The target is ribulose-phosphate 3-epimerase from a Clostridiales bacterium.

Target sequence: MDLTISILDLKNEGFIKNIYNLEEAGIKSFHIDVMDGKFTESKNNIDDMYSKLSLLNQASIMKKDVHLMTYDLERNIDLFSFLEPDIITVHYEAIIKEYNLEKETKEKQIQKIKEVIGYIQKKGVKARN

Starting minibinder sequence: QRLRELRLTARARDVDDEDDLRSWLVSMNRELPSSGLRLEIESIRRRGDYYELSVRLTYPDPQ

This is the structural model for those sequences.
Amino acid sequence: MDLTISILDLKNEGFIKNIYNLEEAGIKSFHIDVMDGKFTESKNNIDDMYSKLSLLNQASIMKKDVHLMTYDLERNIDLFSFLEPDIITVHYEAIIKEYNLEKETKEKQIQKIKEVIGYIQKKGVKARN
Amino acid sequence: QRLRELRLTARARDVDDEDDLRSWLVSMNRELPSSGLRLEIESIRRRGDYYELSVRLTYPDPQ
């Protein structure tokens, strides 16, 4: 079982204390959802999500997963990989759309997905799609 | 001493059965310290290869 708690719902006030309470309760993993309002209808502030992950790194050594629900994948991978999360999760649908691969063969689509996964891995981060 | 609640979303992967999540939570609460912390599942929903959970943490506020 791999259980992870979203930090999206944590308010800035009391953030570090909430992380400590969650760890005392036995939580071993956190994740942050990044939404650009283009790939998803929902949008959050990417700079705020970056700042929350940075604050999480100060508060916790537990596992961290960044879920990019966005286009602009190379830039967002570069940005969030700088904070050295354990995992970056991307959506293959965003890869297909961003690189205009909807009408391409399945093999070409898979090749591009593997390239994006490899890009994350070259940053020293585990990748998921 | 005042009790507070924190409601959060969680994801669980590599889970065969929803009842395993509930059993896991019961086991976790049994191991919690005497701090008054309690962790509860409010809802479980399947999302393809993972479960999405609403979770509630109850904790004392030592104000």

All structures here are computed, and every change in binding reflects how a structure prediction model rates the variant's interface, not a measurement.

The first design makes the substitution L57M in the binder's third strand, where leucine packs against the target's helical residues N21 and L22. The modelled interface deteriorates. Methionine keeps L22 but loses N21, which suggests that a flexible, unbranched chain fits this spot less well.

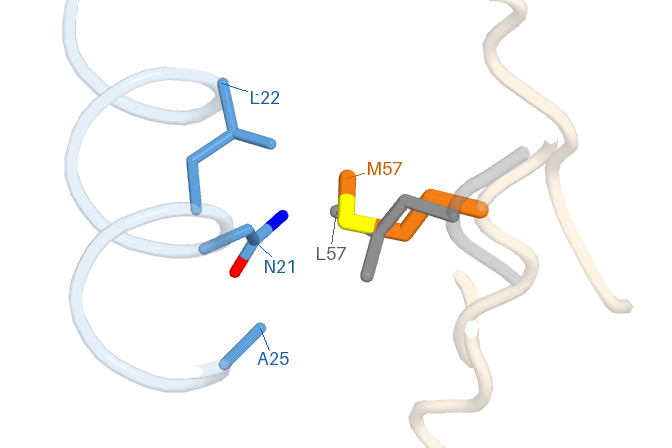
L57M beside target N21, L22 and A25, with the old side chain in gray, the new one in orange and target residues in blue. Dashes in these pictures mark polar contacts in a single prediction; a bond that most other predictions lack is treated as absent in the text.

Y59F, further along that strand, replaces a tyrosine that only grazes target N18 and N21. The result is a poorer modelled interface. Phenylalanine grazes the same residues, so local contacts do not explain the change, although binder S35 loses its hydrogen bond to target E24.

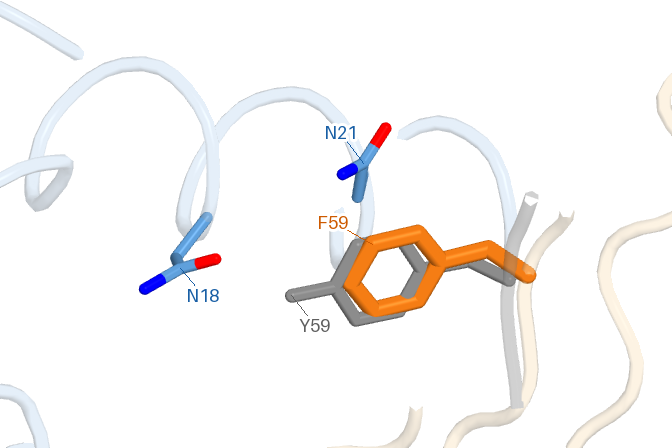
Y59F with target N18 and N21.

W24D/L25V/L32V alters the binder's helix and a loop. W24 packs on target M1 and L3, L25 has no stable contact, and L32 rests on target A25. The modelled interface improves, and this design becomes the incumbent. Binder D24 keeps M1, V25 brushes M1 and L3, and V32 stays on A25. Binder M28 now reaches target L3, and R11 gains a hydrogen bond to target H31, though other contacts lapse. Smaller side chains may let the helix settle differently, but no single substitution can be credited.

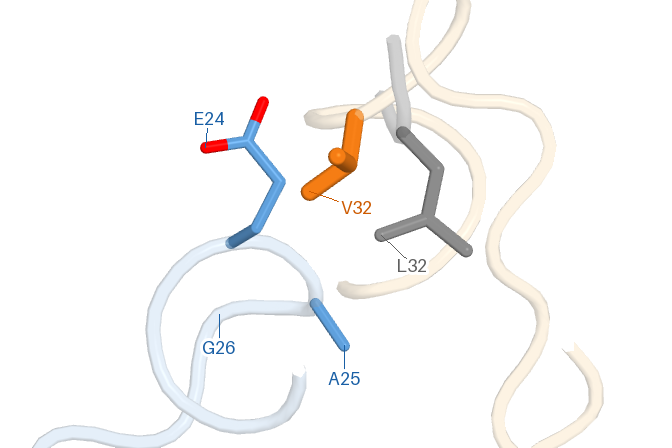
L32V with target E24, A25 and G26.

L21H/L57K replaces the binder leucines that cover target M1 and target N21 and L22, respectively. The modelled interface deteriorates sharply, and the binder can no longer be placed reliably. Putting polar groups into both hydrophobic contacts at once is a plausible cause.

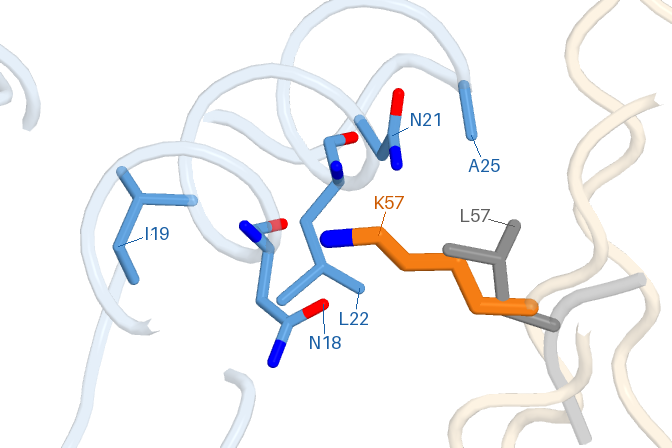
L57K, with the variant laid onto the earlier design's pose, near target N18, I19, N21, L22 and A25.

In the binder's second strand, L39Y enlarges a residue that lightly touches target L3 and I27. Here the modelled interface deteriorates. Tyrosine packs on both, but binder L6 leaves target L10 and N18, and binder A10 leaves target I5. The ring seems to gain its contacts by disturbing the first strand.

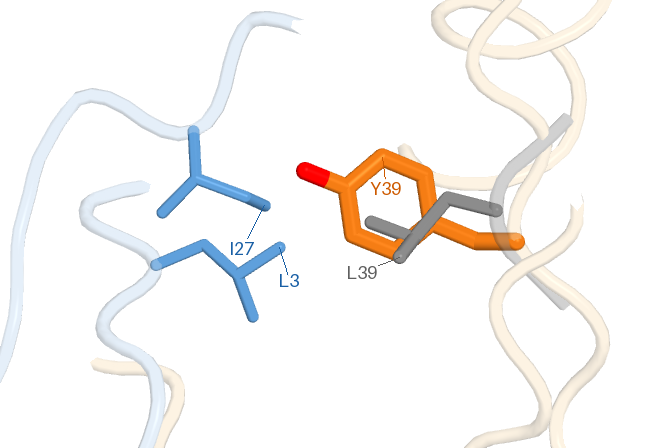
L39Y with target L3 and I27, the old binder laid onto the new pose.

L6M/L57I changes the first-strand leucine lying on target L10 and N18, along with the leucine on target N21 and L22. The modelled interface is worse than the incumbent's. Binder M6 retains its partners, whereas I57 loses N21, as methionine did. Side-chain shape may matter at 57, though the two effects cannot be separated.

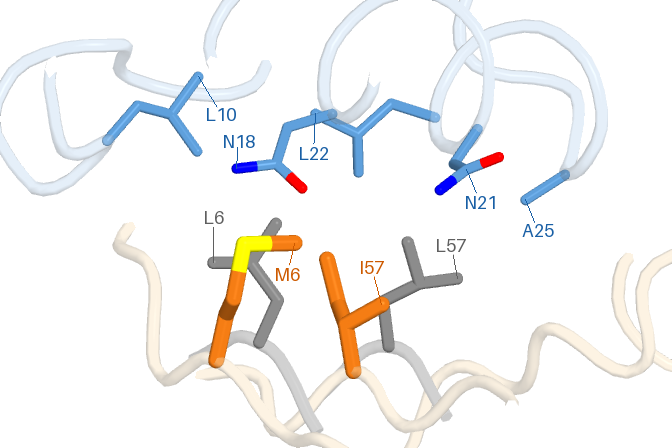
L6M/L57I with target L10, N18, N21, L22 and A25.

T9S removes a methyl group from a first-strand residue whose backbone hydrogen-bonds to that of target S6. With it the modelled interface improves, giving a new incumbent. Serine keeps that bond, while binder R13 regains a backbone bond to target D2 and binder D14 forms one with target M1. The smaller residue perhaps lets the strands pair over a greater length, even though this brings D14 near the like-charged D2.

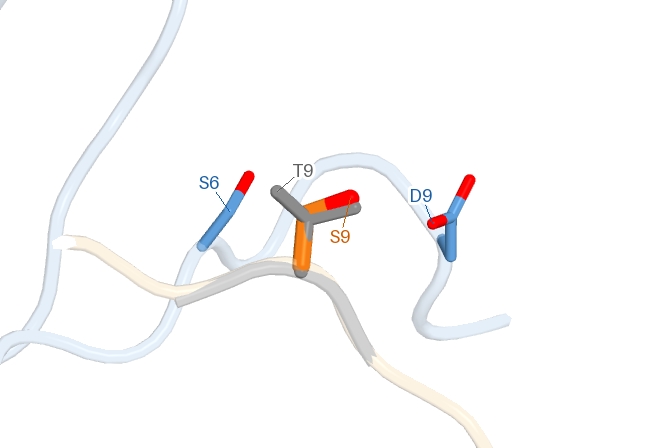
T9S with target S6 and D9.

G36A/L37P falls in a binder loop, where G36 makes no lasting contact and L37 packs on target E24. The modelled interface improves, and both substitutions are carried forward. Alanine brushes E24, and proline packs on target N21 as well as E24. Both restrict backbone motion, so they may hold the loop against the target helix.

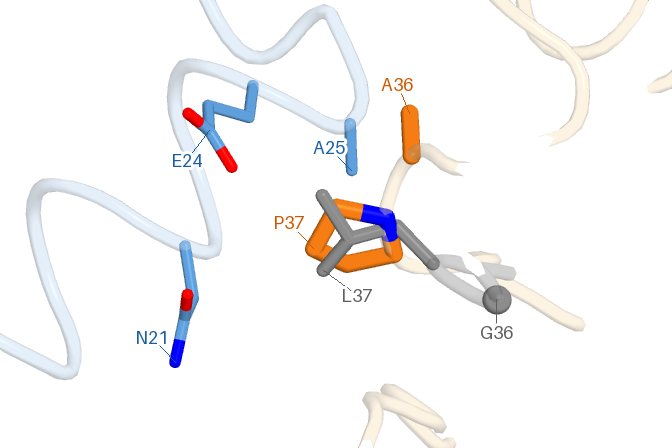
G36A/L37P with target N21, E24 and A25.

L6H/R11A/L57Y changes the leucine on target L10 and N18, the leucine on target N21 and L22, and a first-strand arginine. Binder R11 pairs its backbone with target T4, hydrogen-bonds to target H31 and H67, and forms a salt bridge with target D33. The modelled interface deteriorates. Binder H6 has no stable partner, and A11 keeps only the backbone bond. These losses probably outweigh a new hydrogen bond from Y57 to target N18.

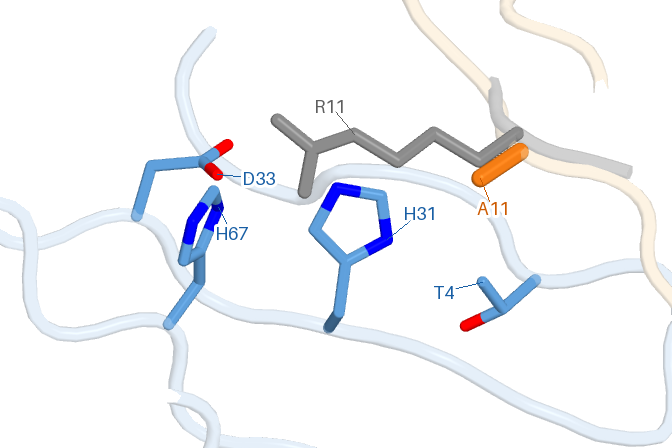
R11A with target T4, H31, D33 and H67.

P37D replaces the loop proline that rests on target N21 and E24. A less favorable modelled interface follows. Aspartate contacts target A25 instead, and it likely suffers both from freeing the loop and from placing a negative charge near E24.

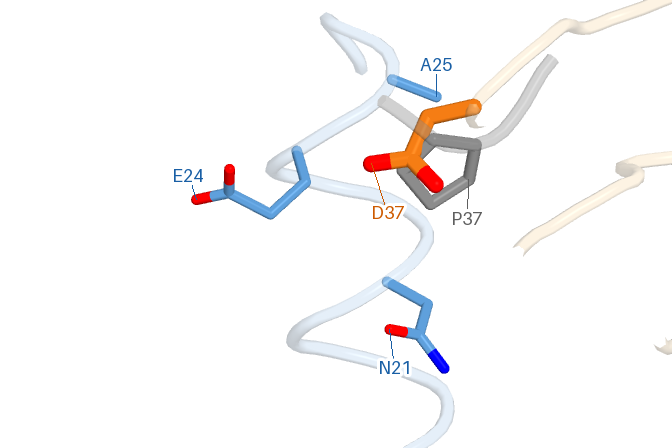
P37D with target N21, E24 and A25.

R13H/V32W/Y59Q acts on separate parts of the binder. R13 pairs with the backbone of target D2 and packs on target R128, V32 skims target E24, A25 and G26, and Y59 now packs on target N21. The modelled interface deteriorates markedly. Tryptophan packs on A25 and G26 and hydrogen-bonds to the A25 backbone, but binder H13 loses R128 and Q59 loses N21. Either loss could contribute.

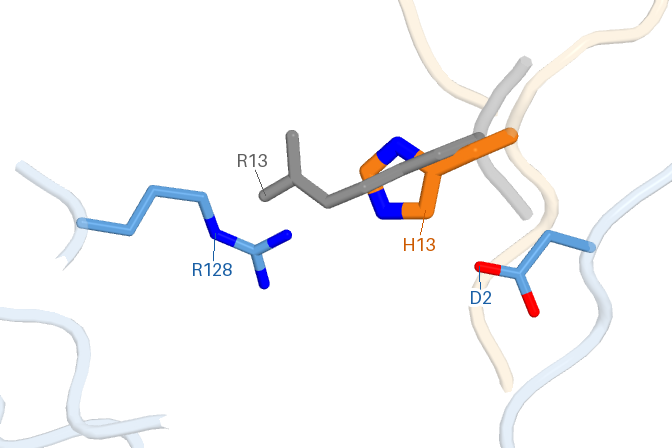
R13H with target D2 and R128.

R13L/V32I/L53Y revisits the arginine on target D2 and R128 and the valine near target A25, and changes a third-strand leucine that grazes target L3. Again the modelled interface deteriorates steeply. Binder Y53 packs on L3, I32 only brushes target E24, and L13 packs on target D2 and T4 in place of R128. Binder D14 loses its backbone bond to target M1, so the end of the paired strand may be loosening.

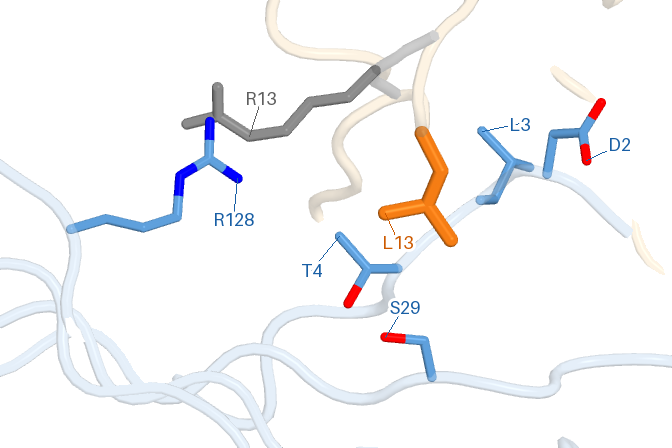
R13L with target D2, L3, T4, S29 and R128.

A12I/R13H combines a change to that arginine with one to the adjacent alanine, which lightly touches target M1, D2 and L3. The modelled interface is much poorer. Isoleucine packs on M1, but histidine hardly reaches target R128, and the backbone bonds of binder residues 13 and 14 disappear. Arginine's long side chain may be useful despite the like charge of R128, although it is never replaced alone.

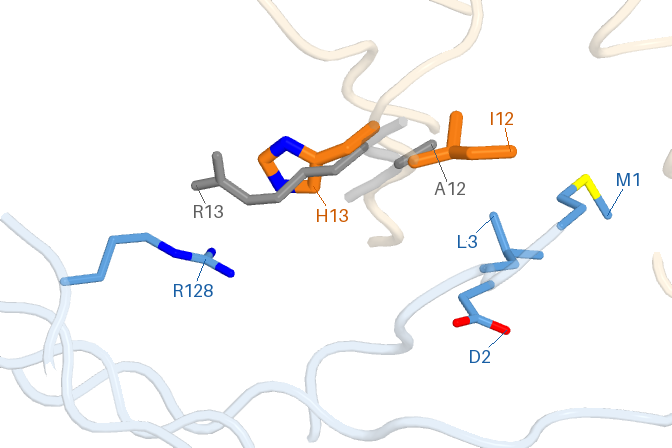
A12I/R13H with target M1, D2, L3 and R128.

L8I/R11Y alters a first-strand leucine lying on target I5, L10 and L22, and the arginine that engages target H31, D33 and H67. The modelled interface deteriorates. Isoleucine keeps the leucine's partners, while tyrosine packs on target T4 and H31 without the salt bridge or side-chain hydrogen bonds. As with alanine at 11, the missing polar interactions are the likely cost.

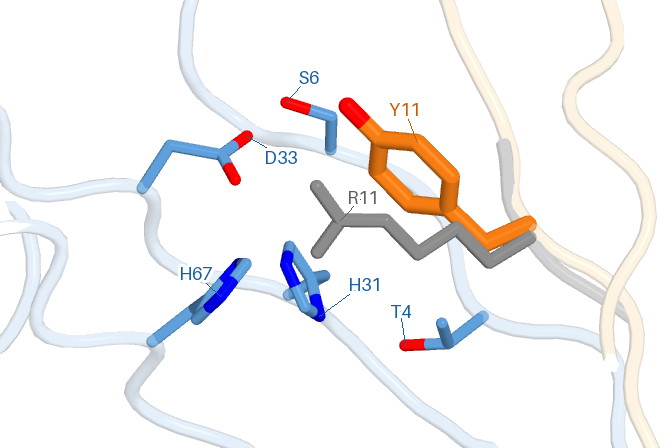
R11Y with target T4, S6, H31, D33 and H67.

D14N/L39F/V55L replaces the loop aspartate, backbone-bonded to target M1 and close to D2, along with L39, which skims target L3, L22 and I27, and V55, which skims target I5. The modelled interface falls below the incumbent's. Asparagine hydrogen-bonds to D2 but gives up the M1 bond, and binder L55 remains marginal. Phenylalanine packs on target L22, A25 and I27, while binder V25, M28 and P37 each lose contact with a partner. A ring at 39 may again be displacing other packing.

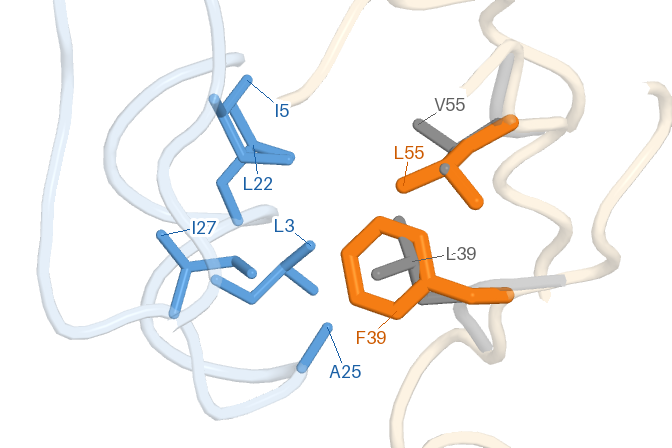
L39F/V55L with target L3, I5, L22, A25 and I27.

A12N/P62Q changes the alanine beside target M1, D2 and L3, and a loop proline that brushes target K17. The modelled interface deteriorates severely. Glutamine finds no stable partner. Asparagine hydrogen-bonds to the backbone of target D2 while binder R13 and D14 lose their backbone bonds, suggesting that it competes with the strand pairing.

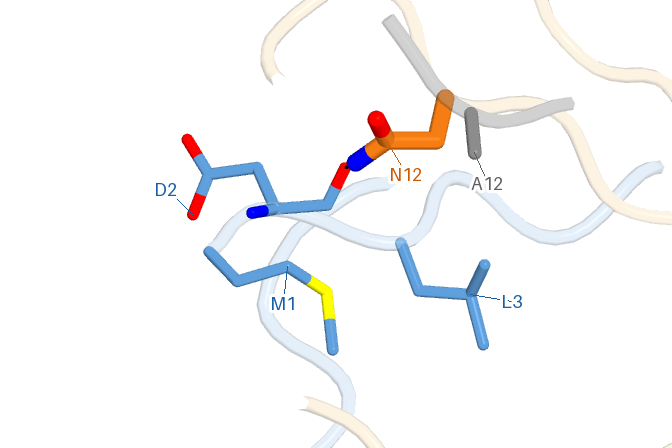
A12N with target M1, D2 and L3.

R11K/V25Q/L39F changes the arginine at target H31, D33 and H67, the helix valine now packed on target M1, and the leucine near target L3, L22 and I27. A large deterioration of the modelled interface results, with no dependable placement of the binder. Since L39F allows a pose in other company, suspicion falls on lysine's more limited hydrogen bonding, on a polar glutamine against M1, or on the combination.

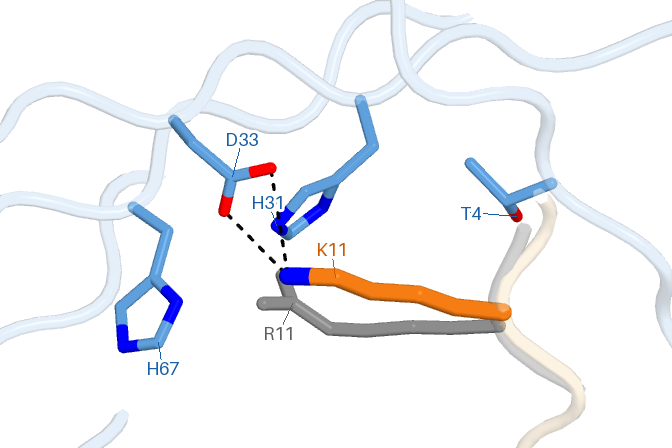
R11K with target T4, H31, D33 and H67.

L57K/Y59V replaces the third-strand leucine on target N21 and L22 and the tyrosine on target N21. The modelled interface deteriorates. Lysine keeps both contacts, presumably through its aliphatic stem, but valine scarcely reaches N21, and binder L6 leaves target N18. Reduced cover of the target helix and a charge beside L22 are both possible causes.

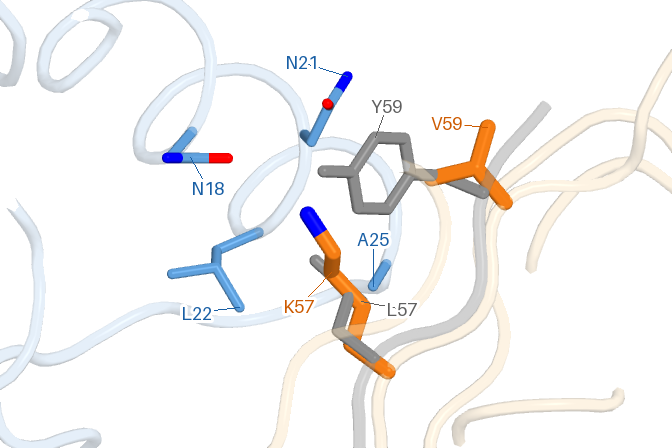
L57K/Y59V with target N18, N21, L22 and A25.

L8V/D14N/L39F shortens the leucine on target I5, L10 and L22, and again replaces the aspartate paired with target M1 and the leucine near target I27. Relative to the incumbent, the modelled interface deteriorates. Valine reaches only I5, and binder N14 and F39 make the same exchanges of partners as before. Lost hydrophobic reach and shorter strand pairing probably both count.

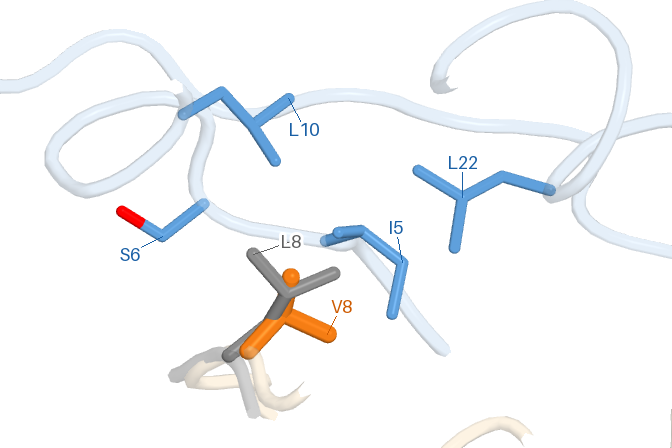
L8V with target I5, S6, L10 and L22.

The best design overall therefore carries T9S/W24D/L25V/L32V/G36A/L37P. Its interface is predicted with confidence and is greatly improved over that of the starting design.

Final sequence: QRLRELRLSARARDVDDEDDLRSDVVSMNREVPSSAPRLEIESIRRRGDYYELSVRLTYPDPQ

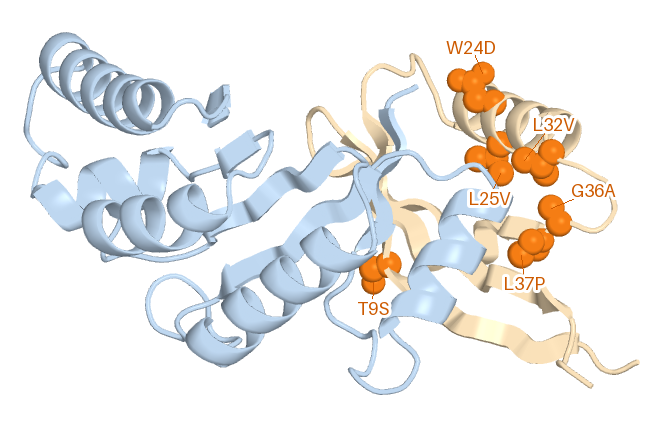
The whole final complex, with the target in pale blue, the binder in pale orange and side chains that differ from the start as orange spheres.

For this target, the predictions favor a binder strand that pairs backbone to backbone with target M1, D2, T4 and S6, with small residues at binder positions 9 and 12. They favor arginine at 11 for the polar cluster of target H31, D33 and H67, and probably arginine at 13 against target R128. Leucines at binder 6, 8 and 57 and tyrosine at 59 cover target I5, L10, N18, N21 and L22. Binder L21, D24, V25 and M28 sit over target M1 and L3, and a loop with proline at 37 meets target N21 and E24. The predictions disfavor aspartate at 37 and an aromatic ring at 39. On the less certain evidence of combined substitutions, they also disfavor larger residues at 12, polar ones at 21 and 25, and new side-chain contacts gained at the expense of strand pairing.